# Recognition of a Bacterial SRPBCC Domain by a Nanobody

A surface that mixes aromatic side chains, exposed backbone and charged residues poses a difficult chemical problem. A binder must cover the nonpolar parts while replacing the hydrogen bonds that the polar parts made with water. Here the surface belonged to a bacterial SRPBCC domain-containing protein, and the binder was a nanobody of 123 residues.

Target sequence: MDTSTIPGFGLGVRSLVKTMEVAALPDDVWAAWTSNEGITSWWGPAAVNIELRIGGAYEILFSLDPPEGERGSEGCRVLAYVPGESLSFTWNAPPHLPLRSSNTWVVLSFDDAGSGRTAVRLVHTGFLDGPDWDDYMAYFDSAWGYVLDLLRDHWS

Starting nanobody: QVQLQESGGGLVQAGGSLRLTCALSERISDDYVMGWFRQPPGKEREFVASLKLRNDLKHYTDSVKGRFTISRDNAENTLYLQMNSLKTEDTAVYYCAADKYGYIVLEEEYDYWGQGTQVTVSS

Structure prediction before any mutation:
Amino acid sequence: MDTSTIPGFGLGVRSLVKTMEVAALPDDVWAAWTSNEGITSWWGPAAVNIELRIGGAYEILFSLDPPEGERGSEGCRVLAYVPGESLSFTWNAPPHLPLRSSNTWVVLSFDDAGSGRTAVRLVHTGFLDGPDWDDYMAYFDSAWGYVLDLLRDHWS
Amino acid sequence: QVQLQESGGGLVQAGGSLRLTCALSERISDDYVMGWFRQPPGKEREFVASLKLRNDLKHYTDSVKGRFTISRDNAENTLYLQMNSLKTEDTAVYYCAADKYGYIVLEEEYDYWGQGTQVTVSS
């Protein structure tokens, strides 16, 4: 079921749901999201600052040329995790969209799909109603598709 | 500001090969993502391939995987697209582009664009 189409899901917020199967074990896929080296290996940002603890930094900086605060996920934080099974963190809009100061959050699930593969489910949620929120949501509908293609291709 | 100029397009028979070249007017930061896009006749421009300069991370649209290879030559300040096993569906104007923010490879993120080079694949 695609929860992004259910009105009122998440107590008045909307969600994006993306799924992808990758050719790696859940512990390995989870590790790829939870360390500086992990993120760097498949996503390729200019810098990463991940502190894997509740409230720790979850900052992925895509370019260092822009001013501080316009480089990526500055100020985003780890919300929760279960090693090898799940990860949740806050997330922000890119600098060119309004609502960048209005955080949303991501919940990732990593389930054993058999045969050395993992089913990845990404839920990006916290989108309110309104045209600026529609634009924010539409941006990530495309962007997460691309990002998960990179993740899948990492083990291809 | 960097300027991009594509070359290497032309007419080729199906099954043939072409190598597209994108000359950059200056060296750019390794934080950039370089990309190739194409616009088939009567259709919207679409993503073909991207290259993250920092770590040589490459991504391809599904229809070209295994046939096209993106690469660069730092010494020559040049981006390439090697296109093998060409199909009539590959007929398009091909553009190179550069994205200085490095967020993702969506077309609206790219700041610099070349003027395009025509590739025509005949049956």

Every structure and binding outcome described here was computed rather than measured. Residues are numbered sequentially along each chain, not by an antibody convention.

In the starting model, the nanobody's CDR1 lay against the target loop at S63 to D65. CDR2 reached target W43, A46 and the helix bearing Y146 and L150, while CDR3 extended from that helix to the loops around F62 and P94. Each candidate carried one mutation and was compared with the reference, the best design up to that point.

## 1. R54D

Put simply, R54D was predicted to make the binder stick much less tightly. In CDR2, R54 had packed against target A46, whereas the aspartate variant yielded no reliable bound structure. The mutation shortened the side chain and reversed its charge, and either change could have been responsible.

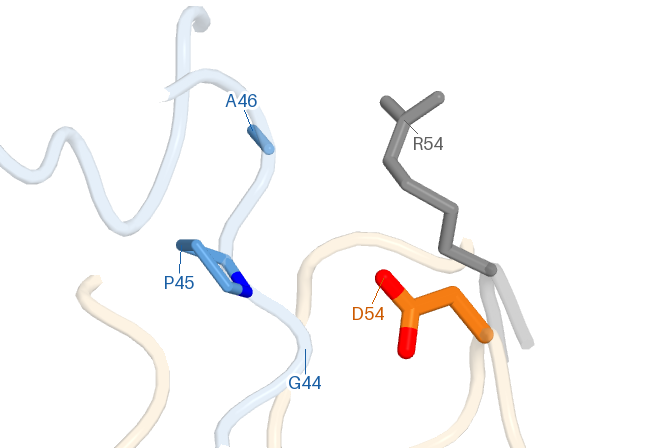
R54D near target G44, P45 and A46, with the old side chain in gray, the new one in orange and target residues in blue. The close-ups each come from a single predicted structure, whose polar contacts are dashed; some don't hold up in repeat predictions, and the text doesn't count them.

## 2. K100P

Per the model, K100P probably left recognition of the target intact. The CDR3 lysine had only grazed target S63, and the proline hydrogen-bonded to that residue through its backbone. Elsewhere, binder S29 gained a hydrogen bond to target D65, while binder L57 lost its packing on target W43. These changes may have offset one another, and the mutation was not retained.

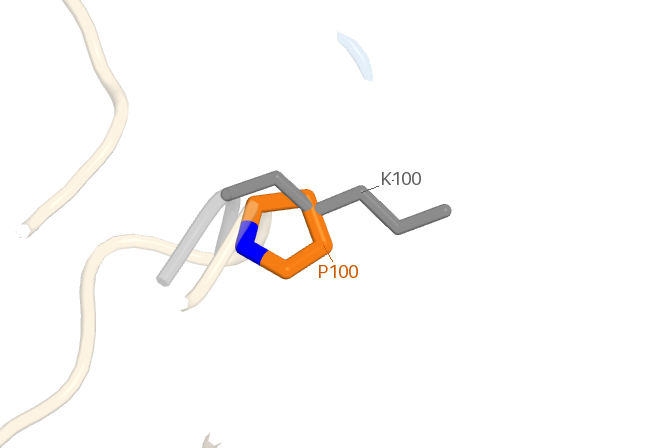
K100P, with no target residue near enough to be drawn.

## 3. K58R

When K58R was introduced, the computed verdict for binding was essentially no change. Neither side chain made a persistent contact from this CDR2 position, and both were positively charged. A salt bridge appeared between framework D62 and target R152 without evident benefit, so the starting design remained the reference.

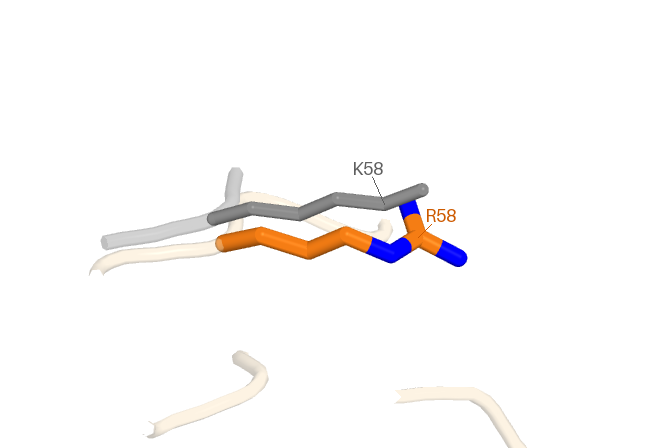
K58R, shown without target residues because none lies close enough.

## 4. L57F

The L57F variant gained greatly in predicted affinity. Leucine at this CDR2 position had touched only target W43, but phenylalanine packed against W42, W43, G44 and L150. The broad nonpolar ring presumably covered a patch that leucine had left partly open.

In CDR1, S29 gained a hydrogen bond to target D65, and D31 added packing on target L64 and a hydrogen bond to the D65 backbone. Binder H59 lost its contact with target D149. This candidate became the reference.

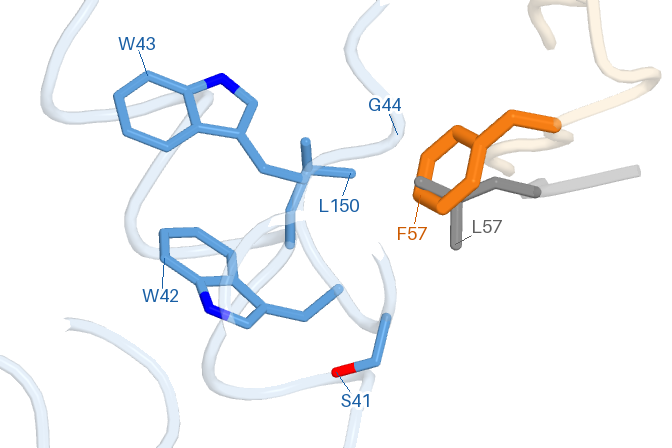
L57F beside target S41, W42, W43, G44 and L150.

## 5. H59L

Put simply, H59L was expected to loosen the binder's hold severely. The CDR2 histidine had rested on target Y146 and L150, and with leucine the complex could not be modelled with confidence. Although those partners offered nonpolar surface, the flat shape or polar nitrogens of histidine apparently mattered. The mutation was discarded.

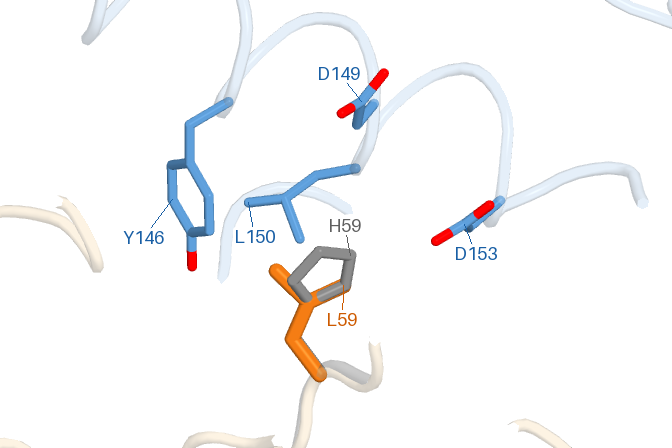
H59L laid onto the earlier design's pose, near target Y146, D149, L150 and D153.

## 6. S29H

Per the model, S29H probably impaired recognition a great deal. The CDR1 serine had hydrogen-bonded to target D65, whereas histidine merely packed against it. Binder D31 gained a hydrogen bond to target S63 and no longer had the like charge of D65 close by. However, binder K52 lost its bond to the target G44 backbone, and binder R54 its packing on target L64. The larger side chain may have displaced the binder enough to disturb CDR2. Serine was kept.

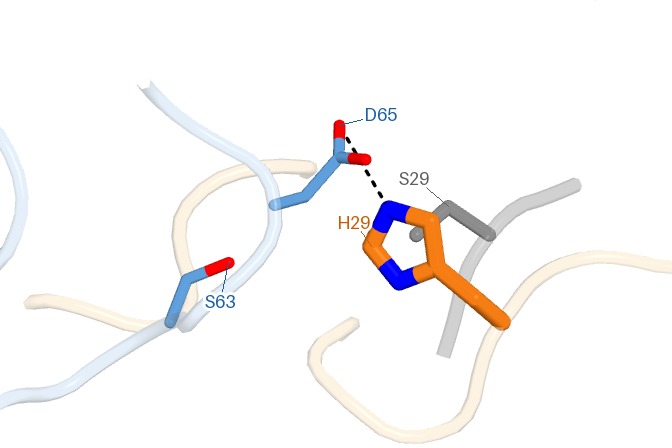
S29H next to target S63 and D65.

## 7. F57R

With F57R introduced, the computed verdict was severe impairment. The ring that had covered target W42, W43, G44 and L150 was gone, and no dependable binding arrangement emerged. A flexible, charged side chain was probably ill suited to this largely nonpolar patch, and the reference stood.

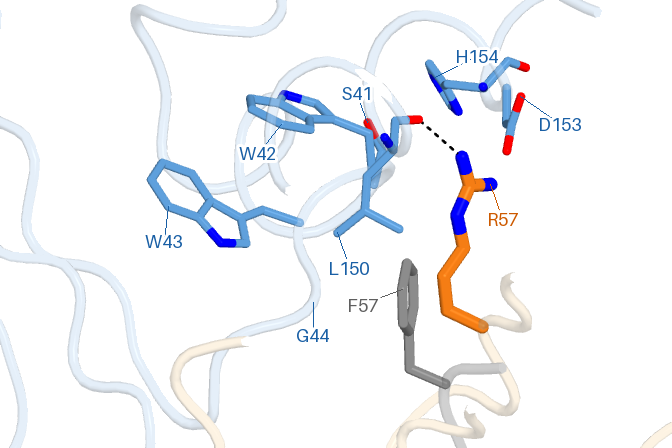
F57R among target S41, W42, W43, G44, L150, D153 and H154.

## 8. K52V

The K52V variant lost much of its predicted affinity. In the reference, this CDR2 lysine hydrogen-bonded to the backbone of target W43 and G44, while the valine variant could not be placed reliably on the target. Valine has neither the reach nor the amino group to serve backbone carbonyls, which plausibly explained the loss. Lysine stayed.

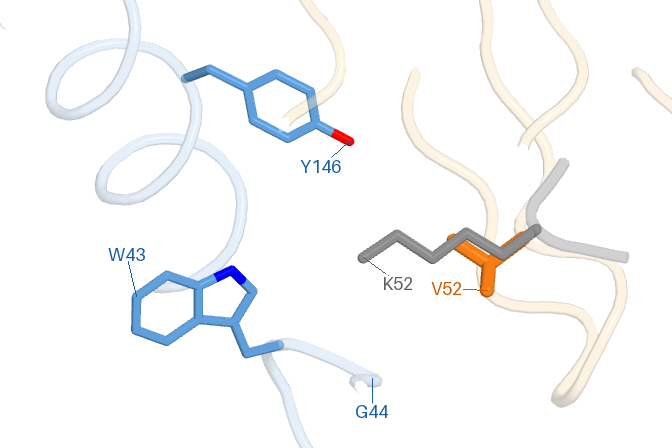
K52V near target W43, G44 and Y146.

## 9. I104F

Put simply, I104F made the binder stick more tightly in the prediction. The CDR3 isoleucine had packed against target Y139, A143 and Y146. Phenylalanine preserved those contacts and also reached W43, F62, F140 and V147. It appeared to fill an aromatic-lined pocket of which isoleucine had occupied only part. This candidate, carrying both L57F and I104F, became the reference.

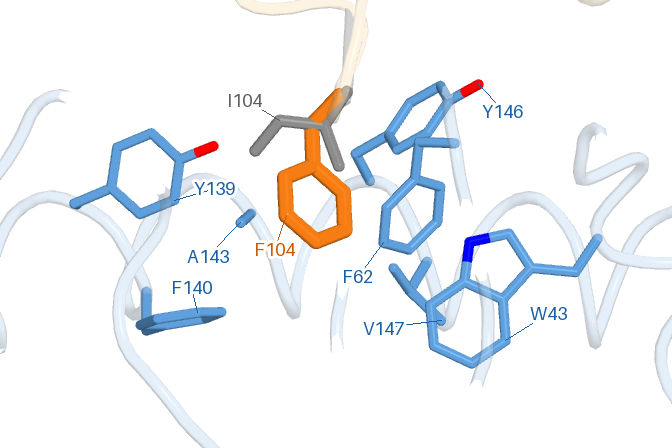
I104F among target W43, F62, Y139, F140, A143, Y146 and V147.

## 10. E109D

Per the model, E109D probably preserved recognition. Both acidic side chains packed against target Y139 from CDR3 and hydrogen-bonded to it, and in the variant, binder E108 also touched that tyrosine. The shorter side chain seemed to reach well enough, but it offered no clear advantage and was not adopted.

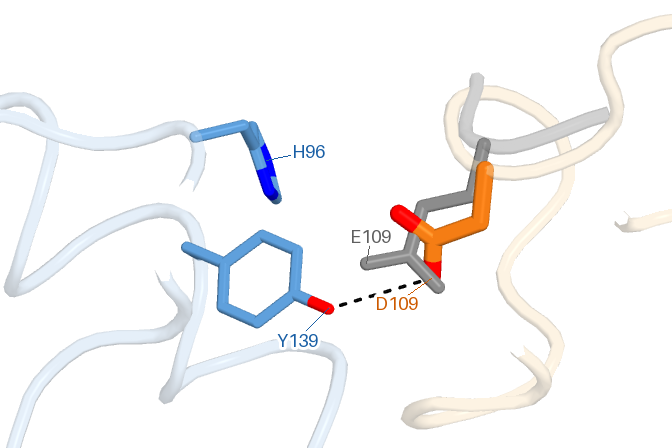
E109D with target H96 and Y139.

## 11. V105A

For V105A, the computed verdict on binding was little change. Alanine still packed against target Y146, as the CDR3 valine had, suggesting that the two extra carbons of valine contributed little. The reference retained valine.

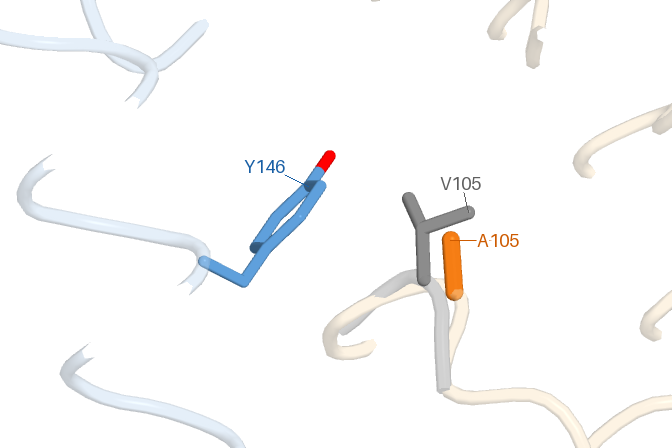
V105A beside target Y146.

## 12. F57Y

The F57Y variant suffered a large loss of predicted affinity. Tyrosine kept the contact with target L150 but gave up W42, W43 and G44. Binder D31 and R54 both lost their packing on target L64, and binder N55 lost a hydrogen bond to the target G44 backbone. New hydrogen bonds from binder D31 and Y103 to target S63 and R100, respectively, did not compensate.

The added hydroxyl probably found neither room nor a partner in the position that phenylalanine occupied. Together with the leucine and arginine results, this suggested a preference for a large, wholly nonpolar side chain. F57 was retained.

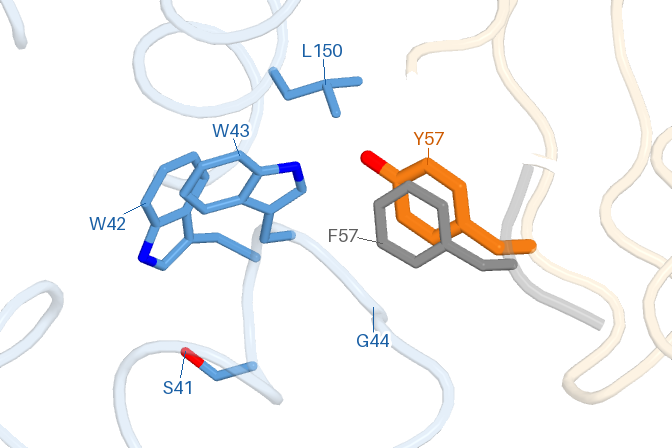
F57Y beside target S41, W42, W43, G44 and L150.

## 13. D31N

Put simply, D31N left the modelled binder sticking far less tightly. Despite lying near the like charge of target D65, the CDR1 aspartate had packed on S63, L64 and D65 and hydrogen-bonded to the backbone of the latter two. Asparagine contacted only D65, through packing and a hydrogen bond. Binder S29, R54 and N55 also lost contacts with target D65, L64 and P45, respectively.

A carboxylate readily accepts hydrogen bonds from backbone NH groups, and that pairing apparently outweighed any repulsion. The mutation was set aside.

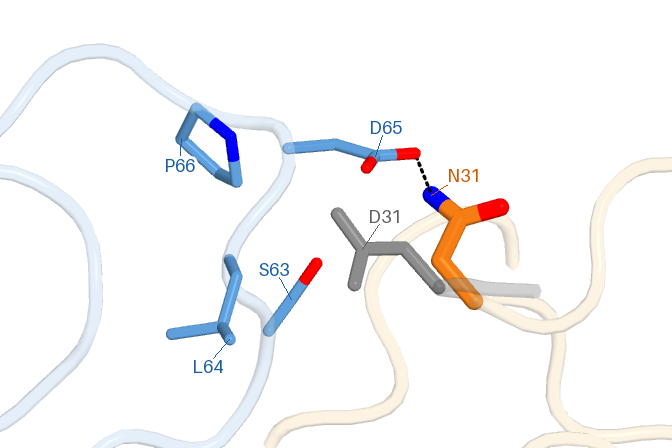
D31N at target S63, L64, D65 and P66.

## 14. D31E

Per the model, D31E probably impaired recognition, though less severely than D31N. Glutamate kept the packing on target S63, L64 and D65 and the bond to the L64 backbone, but lost the bond to the D65 backbone. Binder N55 lost its hydrogen bond to target P45, and binder Y103 its contacts with target G72. The two mutations at this position implied that both charge and length mattered, and aspartate remained.

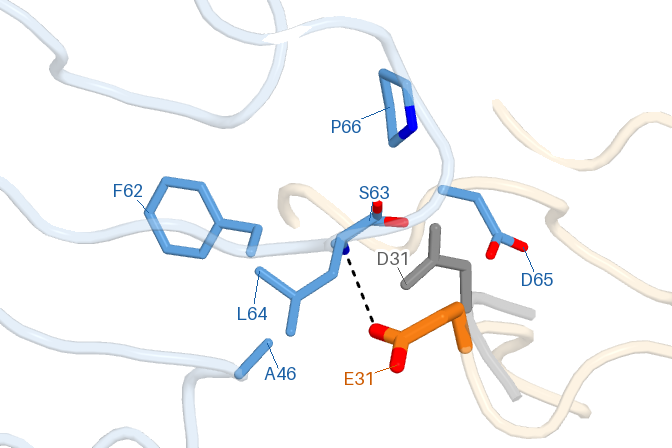
D31E near target A46, F62, S63, L64, D65 and P66.

## 15. F104V

When F104V was introduced, the computed verdict was impairment. Valine touched only target Y139, A143 and Y146, as isoleucine once had, and no longer reached W43, F62, F140 or V147. Both branched side chains seemed too small to fill the pocket, and phenylalanine was kept.

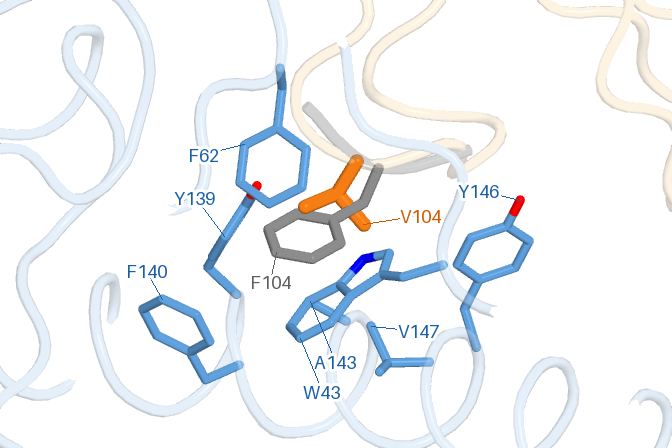
F104V among target W43, F62, Y139, F140, A143, Y146 and V147.

## The resulting design

The best design overall was candidate 9, with L57F and I104F. Its interface was modelled with confidence, and it was predicted to bind far better than the starting nanobody.

Final nanobody: QVQLQESGGGLVQAGGSLRLTCALSERISDDYVMGWFRQPPGKEREFVASLKLRNDFKHYTDSVKGRFTISRDNAENTLYLQMNSLKTEDTAVYYCAADKYGYFVLEEEYDYWGQGTQVTVSS

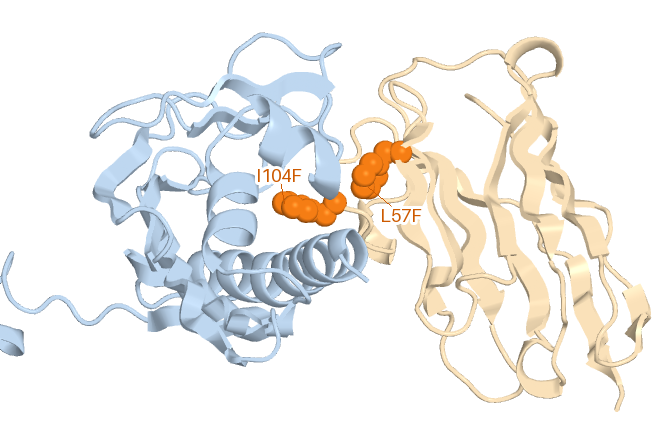
The final complex, with the target in pale blue, the binder in pale orange and the side chains that differ from the start as orange spheres.

## What the target wanted from a binder

The predictions favored phenylalanine at two binder positions: 57, against target W42, W43, G44 and L150, and 104, in the pocket lined by target W43, F62, Y139, F140, A143, Y146 and V147. Smaller aliphatic residues did less well at both, and a hydroxyl or positive charge at 57 was very costly.

Around these rings, the models favored polar side chains of particular size: a short carboxylate at 31 for the target L64 and D65 backbone, a small hydroxyl at 29 for target D65, and lysine at 52 for the target W43 and G44 backbone. Arginine at 54 and histidine at 59 were also best retained, although only one alternative was tried for each. Binder Y103 made extensive contacts but was never varied, while positions 58, 100, 105 and 109 each tolerated the mutation tested.

The predictions thus favored filling the nonpolar sites while preserving the hydrogen bonds to the target's backbone. They argued against adding bulk at 29, trading the polar side chains at 52 and 59 for aliphatic ones, or neutralizing D31 merely because a like charge lay nearby.